# Shaping an antibody Fv against the toxin YoeB

Target, toxin YoeB from the Parcubacteria group (possibly a single domain of it): MYTLSPTRRYVDAAKKFNEKTKEKLKAQHELLAENPFHPSLRTKPLKGKLRGIFSFRIGRDRRGLFAINTQDKIIELLRLDWRSRIYQ

Starting antibody Fv: VH: QVQLVQSGAEVKKPGASVKVSCKASGYTSRNRYINWVRQAPGQGLEWMGLINTADGETNYAQKLQGRVTMTTDTSTSTAYMELRSLRSDDTAVYYCARDNKIGVMDYWGQGTLVTVSS VL: DIQMTQSPSSLSASVGDRVTITCKASQNIRNVLGWYQQKPGKAPKRLIYSAFFLLSGVPSRFSGSGSGTEFTLTISNLQPEDFATYYCQQNLKYPWTFGQGTKLEIK

Co-folded model of the target and the binder:
């Protein structure tokens, strides 16, 4: 099982979510800790400048970015944003 | 809603063993880890170890290695912590705690007082 | 083992006050820190995971901050139910370790 380690940027974005979206985010955090490739996350590896980073889904409109530190069993939570903006 | 119900208080002599039970009820089919934490009278919390209920893997605090055994019985949704070679400084309230899959302890048993005295 | 040191060991405050409790780790623990509240005779209750995130049902007057080796729990607008003992815990590296506790008392 993985431990979640958020960045300040991730936390600041999460604080702006309404309560419904925060509950969805908590559910996705539980799945990430159990298995970062759980089907309900819709995890995708990123390419180019973001190689080595993954995205996961929060509802229809939001995405999160994370990296996996397999040695320490840590998921680094990097960013949260609208899916239209998350890859910029 | 998950509830953890622990076995009753026990009084033991030095050198004996104690086995505390922790039965999960309610929403428990997906519990992954049961932690054991103890608290001596008037003192802080001390993590003792954990067990992965899916495969029985354990991690124990180094100072308790060799004296503690944690097990599960999935048919009864019950976890056990056995502490052997008891000393007077093992007098404490012993808690079981289940994490909620985000790597945190979220549900706690009511605690079990174990008193070790001559 | 990673040692967790809380300060202060105790403090007194009034309803409506803002208080801050500090936790220092002996090694870098990234953001892998939880905060717990415990009332006399009861099991601890988790308030915060990953240094920042409130668990469901925890009032927004609680907040966490910090990273690396220094962390804070802040309680704004103290309520009567907030008078308790508070613990930090790291869960980055086994064995998981708690701070020694901070007792928050009513003035």
């Amino acid at each position: 099982m993985y431990t979640l380690s958020p960045t300040r940027r991730y936390v600041d974005a999460a604080k702006k979510f309404n309560e419904k979206t925060k509950e969805k985010l908590k559910a996705q955090h539980e799945l990430l800790a159990e298995n970062p490739f759980h089907p309900s996350l819709r995890t995708k590896p990123l390419k180019g400048k973001l190689r080595g980073i993954f995205s996961f889904r929060i509802g229809r409109d939001r995405r999160g970015l994370f990296a996996i530190n397999t040695q320490d069993k840590i998921i680094e939570l990097l960013r949260l944003d609208w899916r239209s903006r998350i890859y910029q | 809603q998950v509830q953890l119900v622990q076995s009753g208080a026990e009084v033991k002599k030095p050198g004996a063993s104690v086995k505390v039970s922790c039965k999960a009820s309610g929403y428990t089919s997906r519990n992954r880890y049961i932690n054991w934490v103890r608290q001596a009278p008037g003192q802080g919390l001390e993590w003792m170890g954990l067990i992965n209920t899916a495969d029985g893997e354990t991690n124990y605090a180094q100072k308790l290695q060799g004296r503690v055994t944690m097990t599960t019985d999935t048919s009864t949704s019950t976890a056990y912590m056995e502490l052997r070679s008891l000393r007077s400084d093992d007098t404490a309230v012993y808690y079981c705690a289940r994490d909620n899959k985000i790597g945190v302890m979220d549900y706690w048993g009511q605690g079990t007082l174990v008193t070790v005295s001559s | 083992d990673i040692q967790m040191t809380q300060s202060p060991s105790s403090l007194s405050a009034s309803v409506g006050d803002r208080v801050t409790i500090t936790c220092k780790a002996s090694q870098n623990i990234r953001n892998v820190l939880g905060w717990y509240q415990q009332k006399p005779g009861k099991a601890p209750k988790r308030l915060i995971y990953s240094a920042f995130f409130l668990l469901s049902g925890v009032p927004s007057r609680f907040s966490g901050s910090g990273s690396g080796t220094e962390f804070t729990l802040t309680i704004s607008n103290l309520q009567p139910e907030d008078f308790a003992t508070y613990y930090c815990q790291q869960n980055l590296k086994y064995p998981w370790t708690f701070g020694q506790g901070t007792k928050l008392e009513i003035k």

The site considered here includes the target's N-terminal residues M1 to P6, helical surfaces around Y10 and from E23 to E34, and a strand carrying K73, I74 and E76. Antibody residues are marked heavy or light, and numbering is sequential along each chain.

Every structure and every effect on binding described here comes from computation, not from experiment. Each mutant is built on the running best, initially the starting design, and compared with it.

## 1. Heavy N100Y

What does an aromatic ring at this CDR-H3 position do?

Result: Computed binding goes down with heavy N100Y. Neither the start nor the mutant is placed reliably on the target, so contacts offer no explanation.

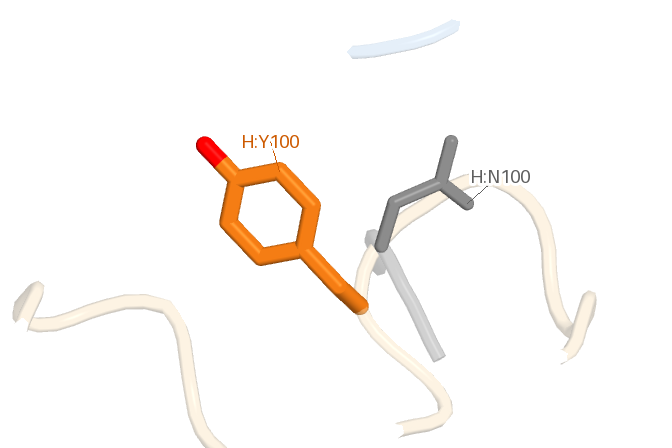
Heavy N100Y, with the old side chain gray and the new one orange; target residues, blue in close-ups, are too distant to appear here. Throughout, dashed lines are the polar contacts of just the one model drawn; the text counts only contacts that most of the models share.

## 2. Heavy N100D and G103L

What if CDR-H3 gains an acid and trades a glycine for leucine?

Result: The pair underperforms in silico. The binding geometry remains uncertain, and the effects of the two substitutions cannot be separated.

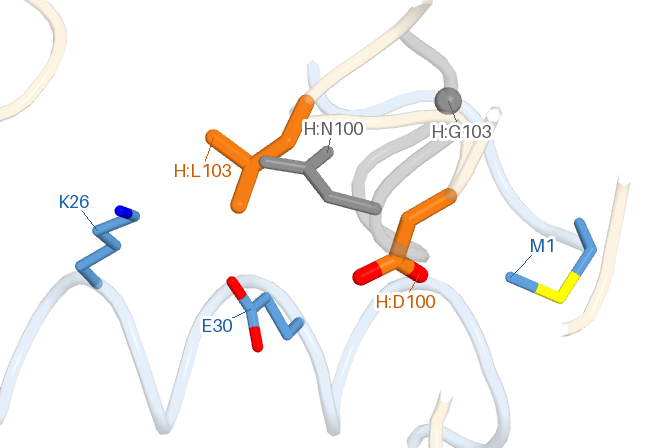
Heavy N100D and G103L with target M1, K26 and E30.

## 3. Heavy K101R

Does it matter which basic residue sits here in CDR-H3?

Result: Computed binding goes up, and heavy K101R becomes the running best. Where the lysine design had no dependable placement, arginine rests against target E30 and E34 and forms a salt bridge with E34. Its broad guanidinium group may suit this acidic helix face better than lysine's amine.

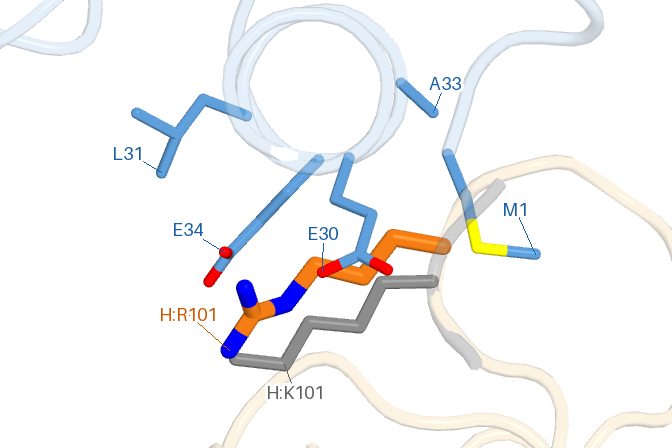
Heavy K101R with target M1, E30, A33 and E34.

## 4. Light F52I

Can a branched hydrophobic side chain replace this CDR-L2 ring?

Result: Light F52I underperforms in silico. The phenylalanine lies against target P6 and V11, while the mutant cannot be positioned with confidence. Hydrophobicity alone seems insufficient here.

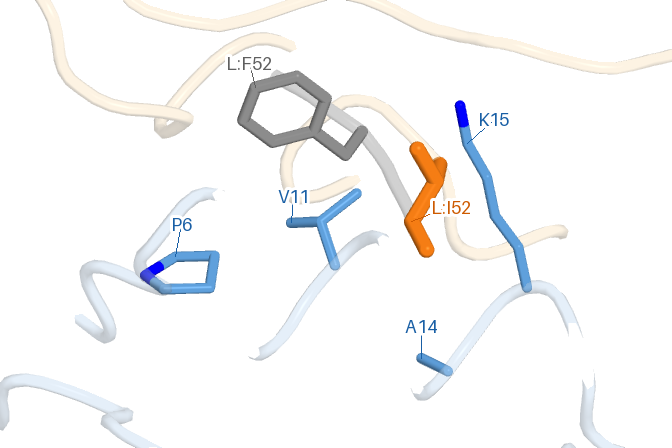
Light F52I with target P6, V11, A14 and K15.

## 5. Light S56E

How does a negative charge fare at this CDR-L2 position?

Result: Light S56E sends computed binding down. Serine hydrogen-bonds to target E23. The mutant's placement is uncertain, but repulsion between two glutamates is a plausible cause.

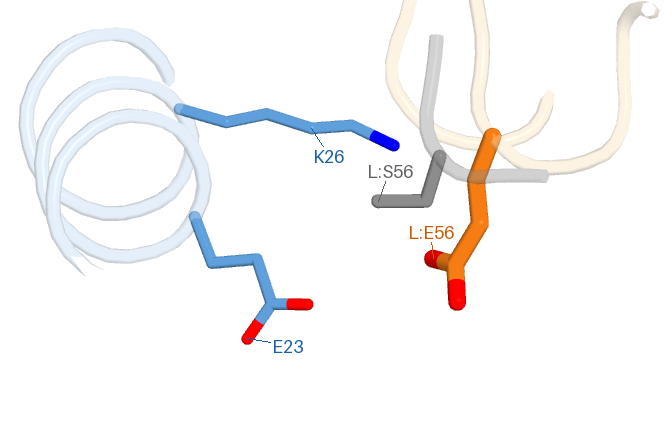
Light S56E with target E23 and K26.

## 6. Light R30H

What happens when histidine replaces this CDR-L1 arginine?

Result: Computed binding falls with light R30H. Arginine leans on target I74 and makes a salt bridge with E76. The mutant has no reliable geometry; histidine, shorter and mostly neutral, probably cannot maintain that pairing.

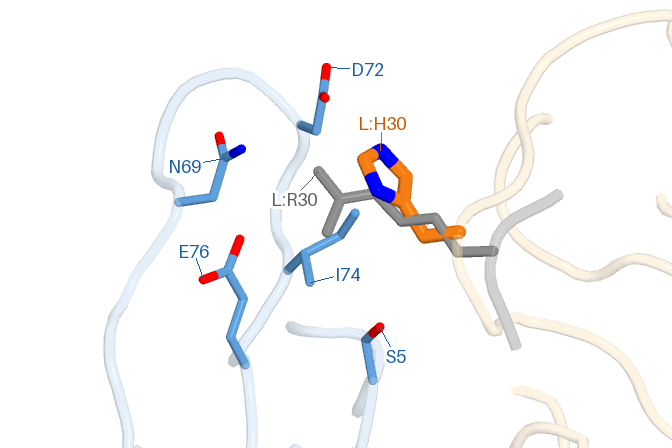
Light R30H with target S5, I74 and E76.

## 7. Light Y49L

What does leucine do in place of this framework tyrosine?

Result: Light Y49L underperforms by a wide margin in silico. Tyrosine both touches target H29 and hydrogen-bonds to it. Leucine has neither ring nor hydroxyl, which may be why the mutant finds no clear placement.

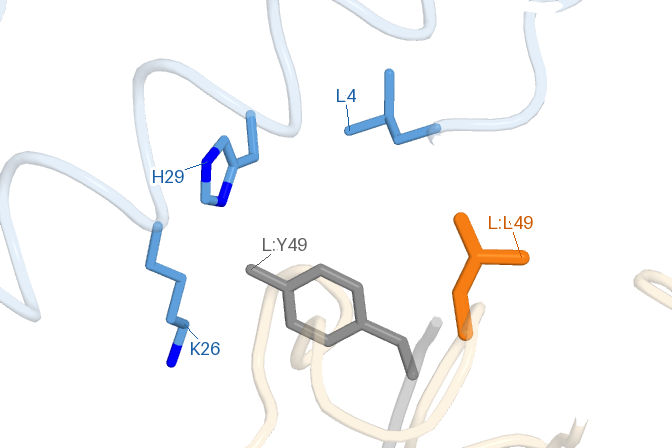
Light Y49L with target L4, K26 and H29.

## 8. Light F53I

How does the second CDR-L2 phenylalanine respond to isoleucine?

Result: Computed binding drops sharply with light F53I. The ring contacts target P6, Y10 and H29, spanning strand and helices. The mutant's geometry is unresolved, but isoleucine probably cannot cover the same surface.

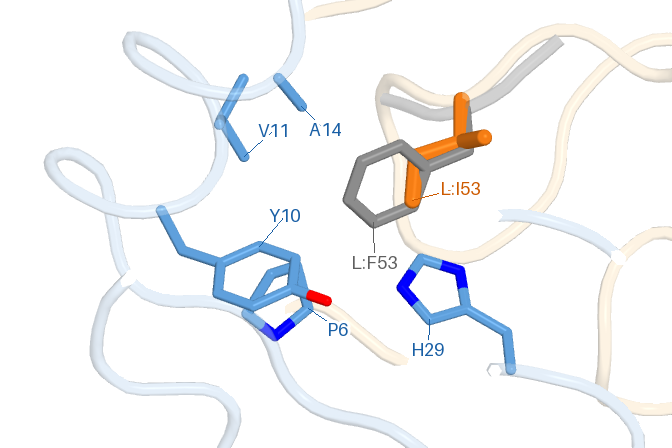
Light F53I, overlaid on the earlier pose, with target P6, Y10 and H29.

## 9. Heavy I102A

What follows from shortening this CDR-H3 side chain to a methyl group?

Result: Heavy I102A greatly outperforms the running best in silico and is carried forward. Isoleucine sat against target H29, E30 and A33, whereas alanine meets L4. Heavy V104 now reaches target H29, and heavy R32 reaches target M1. Removing bulk appears to let the loop settle differently.

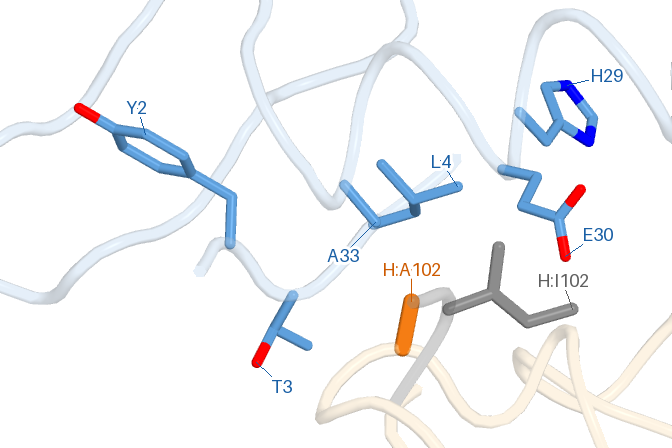
Heavy I102A with target L4, H29, E30 and A33.

## 10. Light S50N and F53T

How do asparagine and threonine fare together in CDR-L2?

Result: Computed binding goes far down, and no trustworthy placement remains. Light S50 had hydrogen-bonded to the target L4 backbone and touched P6, while light F53 met target P6, Y10 and H29. Mutant 8 makes ring loss a likely contributor, although neither substitution is isolated here.

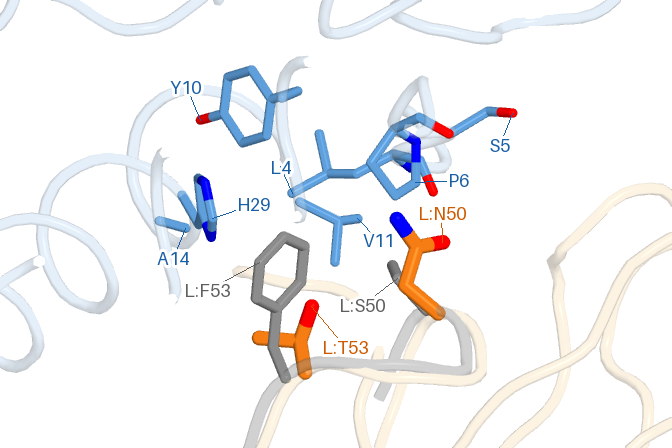
Light S50N and F53T, overlaid on the earlier pose, with target L4, P6, Y10 and H29.

## 11. Light N31Y

What does a larger side chain do at this CDR-L1 position?

Result: Light N31Y underperforms in silico. Asparagine touches target P6 and hydrogen-bonds to its backbone; tyrosine gives up that bond and spreads over P6, T7, R8 and V11. Light F52 trades target P6 for K15, light F53 gains target A14, and light R30 loses target I74. The bulk may displace well-seated neighbours.

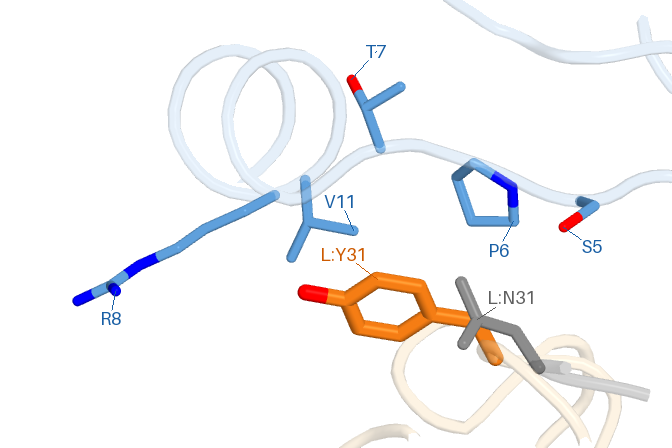
Light N31Y with target P6, T7, R8 and V11.

## 12. Light N31A

What does a smaller side chain do at the same position?

Result: Computed binding rises, so light N31A joins the running best. Alanine stays against target P6, and its backbone hydrogen-bonds to target S5. Light R30 also gains target S5, though heavy R32 and N100 leave target M1. A small residue seems to fit more snugly along the strand.

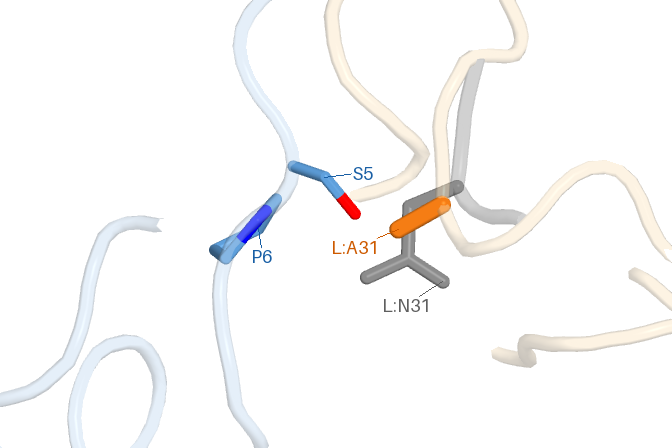
Light N31A with target S5 and P6.

## 13. Heavy M105Y and D106V

What if the end of CDR-H3 gains a ring and loses a charge?

Result: The pair outperforms the running best in silico, and both are kept. Tyrosine rests on target E30, where methionine had no lasting contact. Heavy position 106 has no steady target partner either way, and light R30 loses target S5. Added packing or less negative charge near an acidic helix could help, but neither substitution can be credited alone.

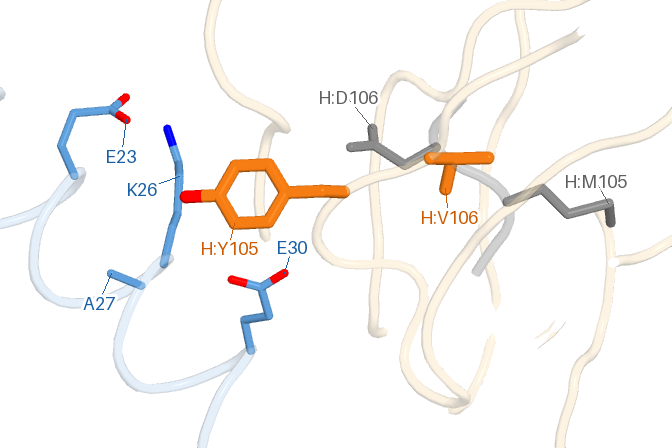
Heavy M105Y and D106V, with the old binder overlaid on the new pose, beside target E23, K26, A27 and E30.

## 14. Light S50Y

How does tyrosine compare with serine beside the target's N-terminal strand?

Result: Light S50Y takes computed binding steeply down. A hydrogen bond to the target L4 backbone persists, but packing moves from P6 to T3 and L4. Heavy R101 loses target Y2 and T3, and heavy A102 loses target L4, suggesting that the ring crowds CDR-H3 off the strand.

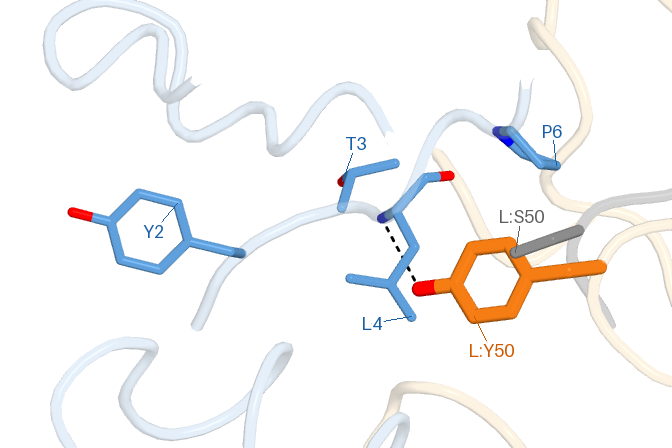
Light S50Y with target Y2, T3, L4 and P6.

## 15. Heavy A102G

What happens when this CDR-H3 position shrinks further?

Result: Heavy A102G underperforms in silico. A backbone-to-backbone hydrogen bond with target Y2 replaces the contact with L4, and heavy V104 loses target K26. Alanine probably offers useful packing without isoleucine's bulk or glycine's flexibility.

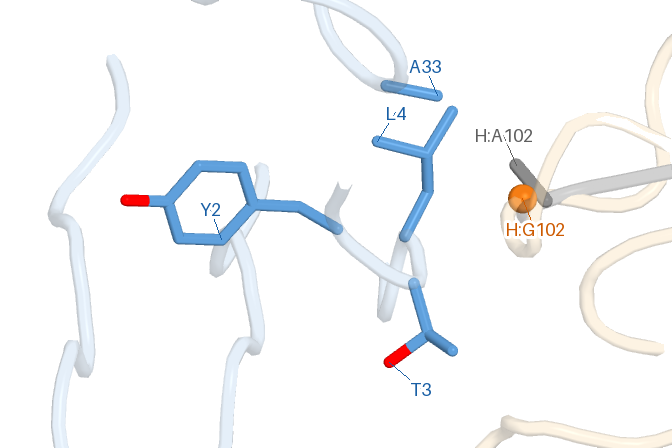
Heavy A102G with target Y2, T3, L4 and A33.

## 16. Light L54N

What does a polar side chain do in place of this CDR-L2 leucine?

Result: Computed binding is about level with light L54N, and leucine stays. Both residues hydrogen-bond to target K26 through their own backbone, which likely explains the tolerance.

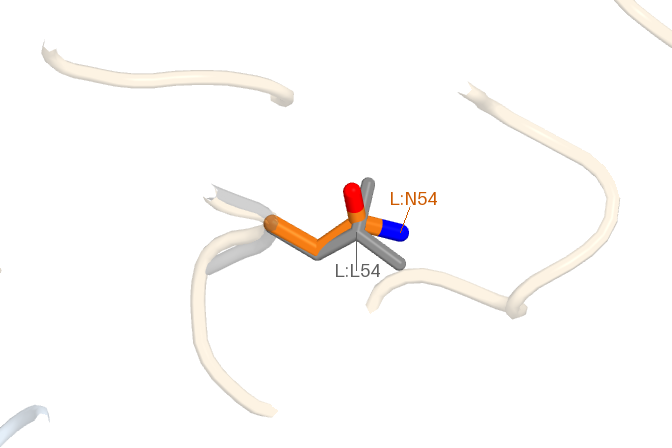
Light L54N, with no target residue near enough to be drawn.

## 17. Light F52I

How does the substitution from mutant 4 behave in the present running best?

Result: Light F52I now underperforms severely in silico. Isoleucine keeps target V11 but loses P6, and light A31 loses its bond to target S5. Heavy R32 and N100 gain polar contacts with target E30, while heavy R30 stops packing there. These gains apparently cannot replace a ring against proline.

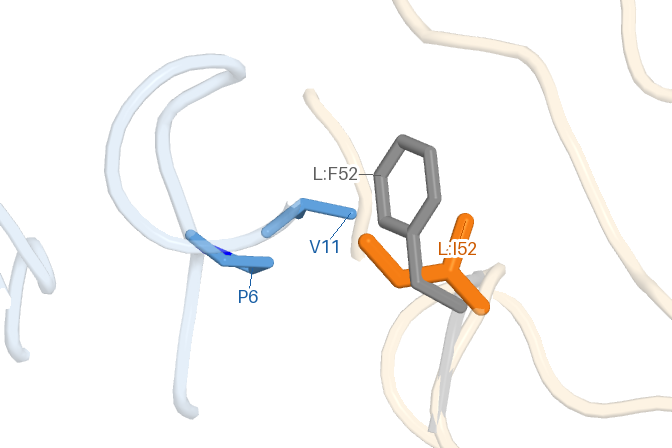
Light F52I with target P6 and V11.

## What this target wants

The overall best is mutant 13, which far outperforms the start in silico and has a confidently predicted interface. It carries heavy K101R, I102A, M105Y and D106V, plus light N31A.

Final design: VH: QVQLVQSGAEVKKPGASVKVSCKASGYTSRNRYINWVRQAPGQGLEWMGLINTADGETNYAQKLQGRVTMTTDTSTSTAYMELRSLRSDDTAVYYCARDNRAGVYVYWGQGTLVTVSS VL: DIQMTQSPSSLSASVGDRVTITCKASQNIRAVLGWYQQKPGKAPKRLIYSAFFLLSGVPSRFSGSGSGTEFTLTISNLQPEDFATYYCQQNLKYPWTFGQGTKLEIK

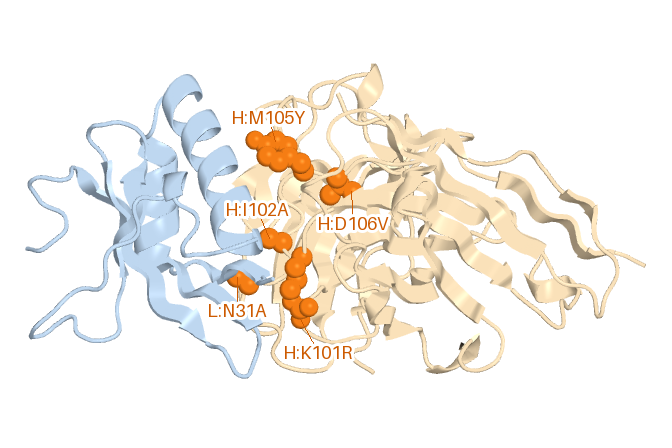
The final complex, with the target pale blue, the binder pale orange and side chains that differ from the start as orange spheres.

The predictions favor aromatic rings at light Y49, F52 and F53, covering target P6, Y10, V11 and H29. Along target L4 to P6, they favor small residues: light A31, light S50 and heavy A102.

Around this core, they favor basic or neutral partners for the target's acids. Light R30 pairs with target E76, light S56 with target E23, heavy R30 with target E30, and heavy R32 with target E34. Heavy Y105, introduced together with V106, also lies against target E30. Arginine is preferred over lysine at heavy 101, although in the final model it contacts target M1, Y2, T3 and K73 instead of the acidic helix.

The predictions argue against replacing the light-chain rings with aliphatic residues, placing an acid opposite target E23, crowding the N-terminal strand, or trimming heavy 102 all the way to glycine.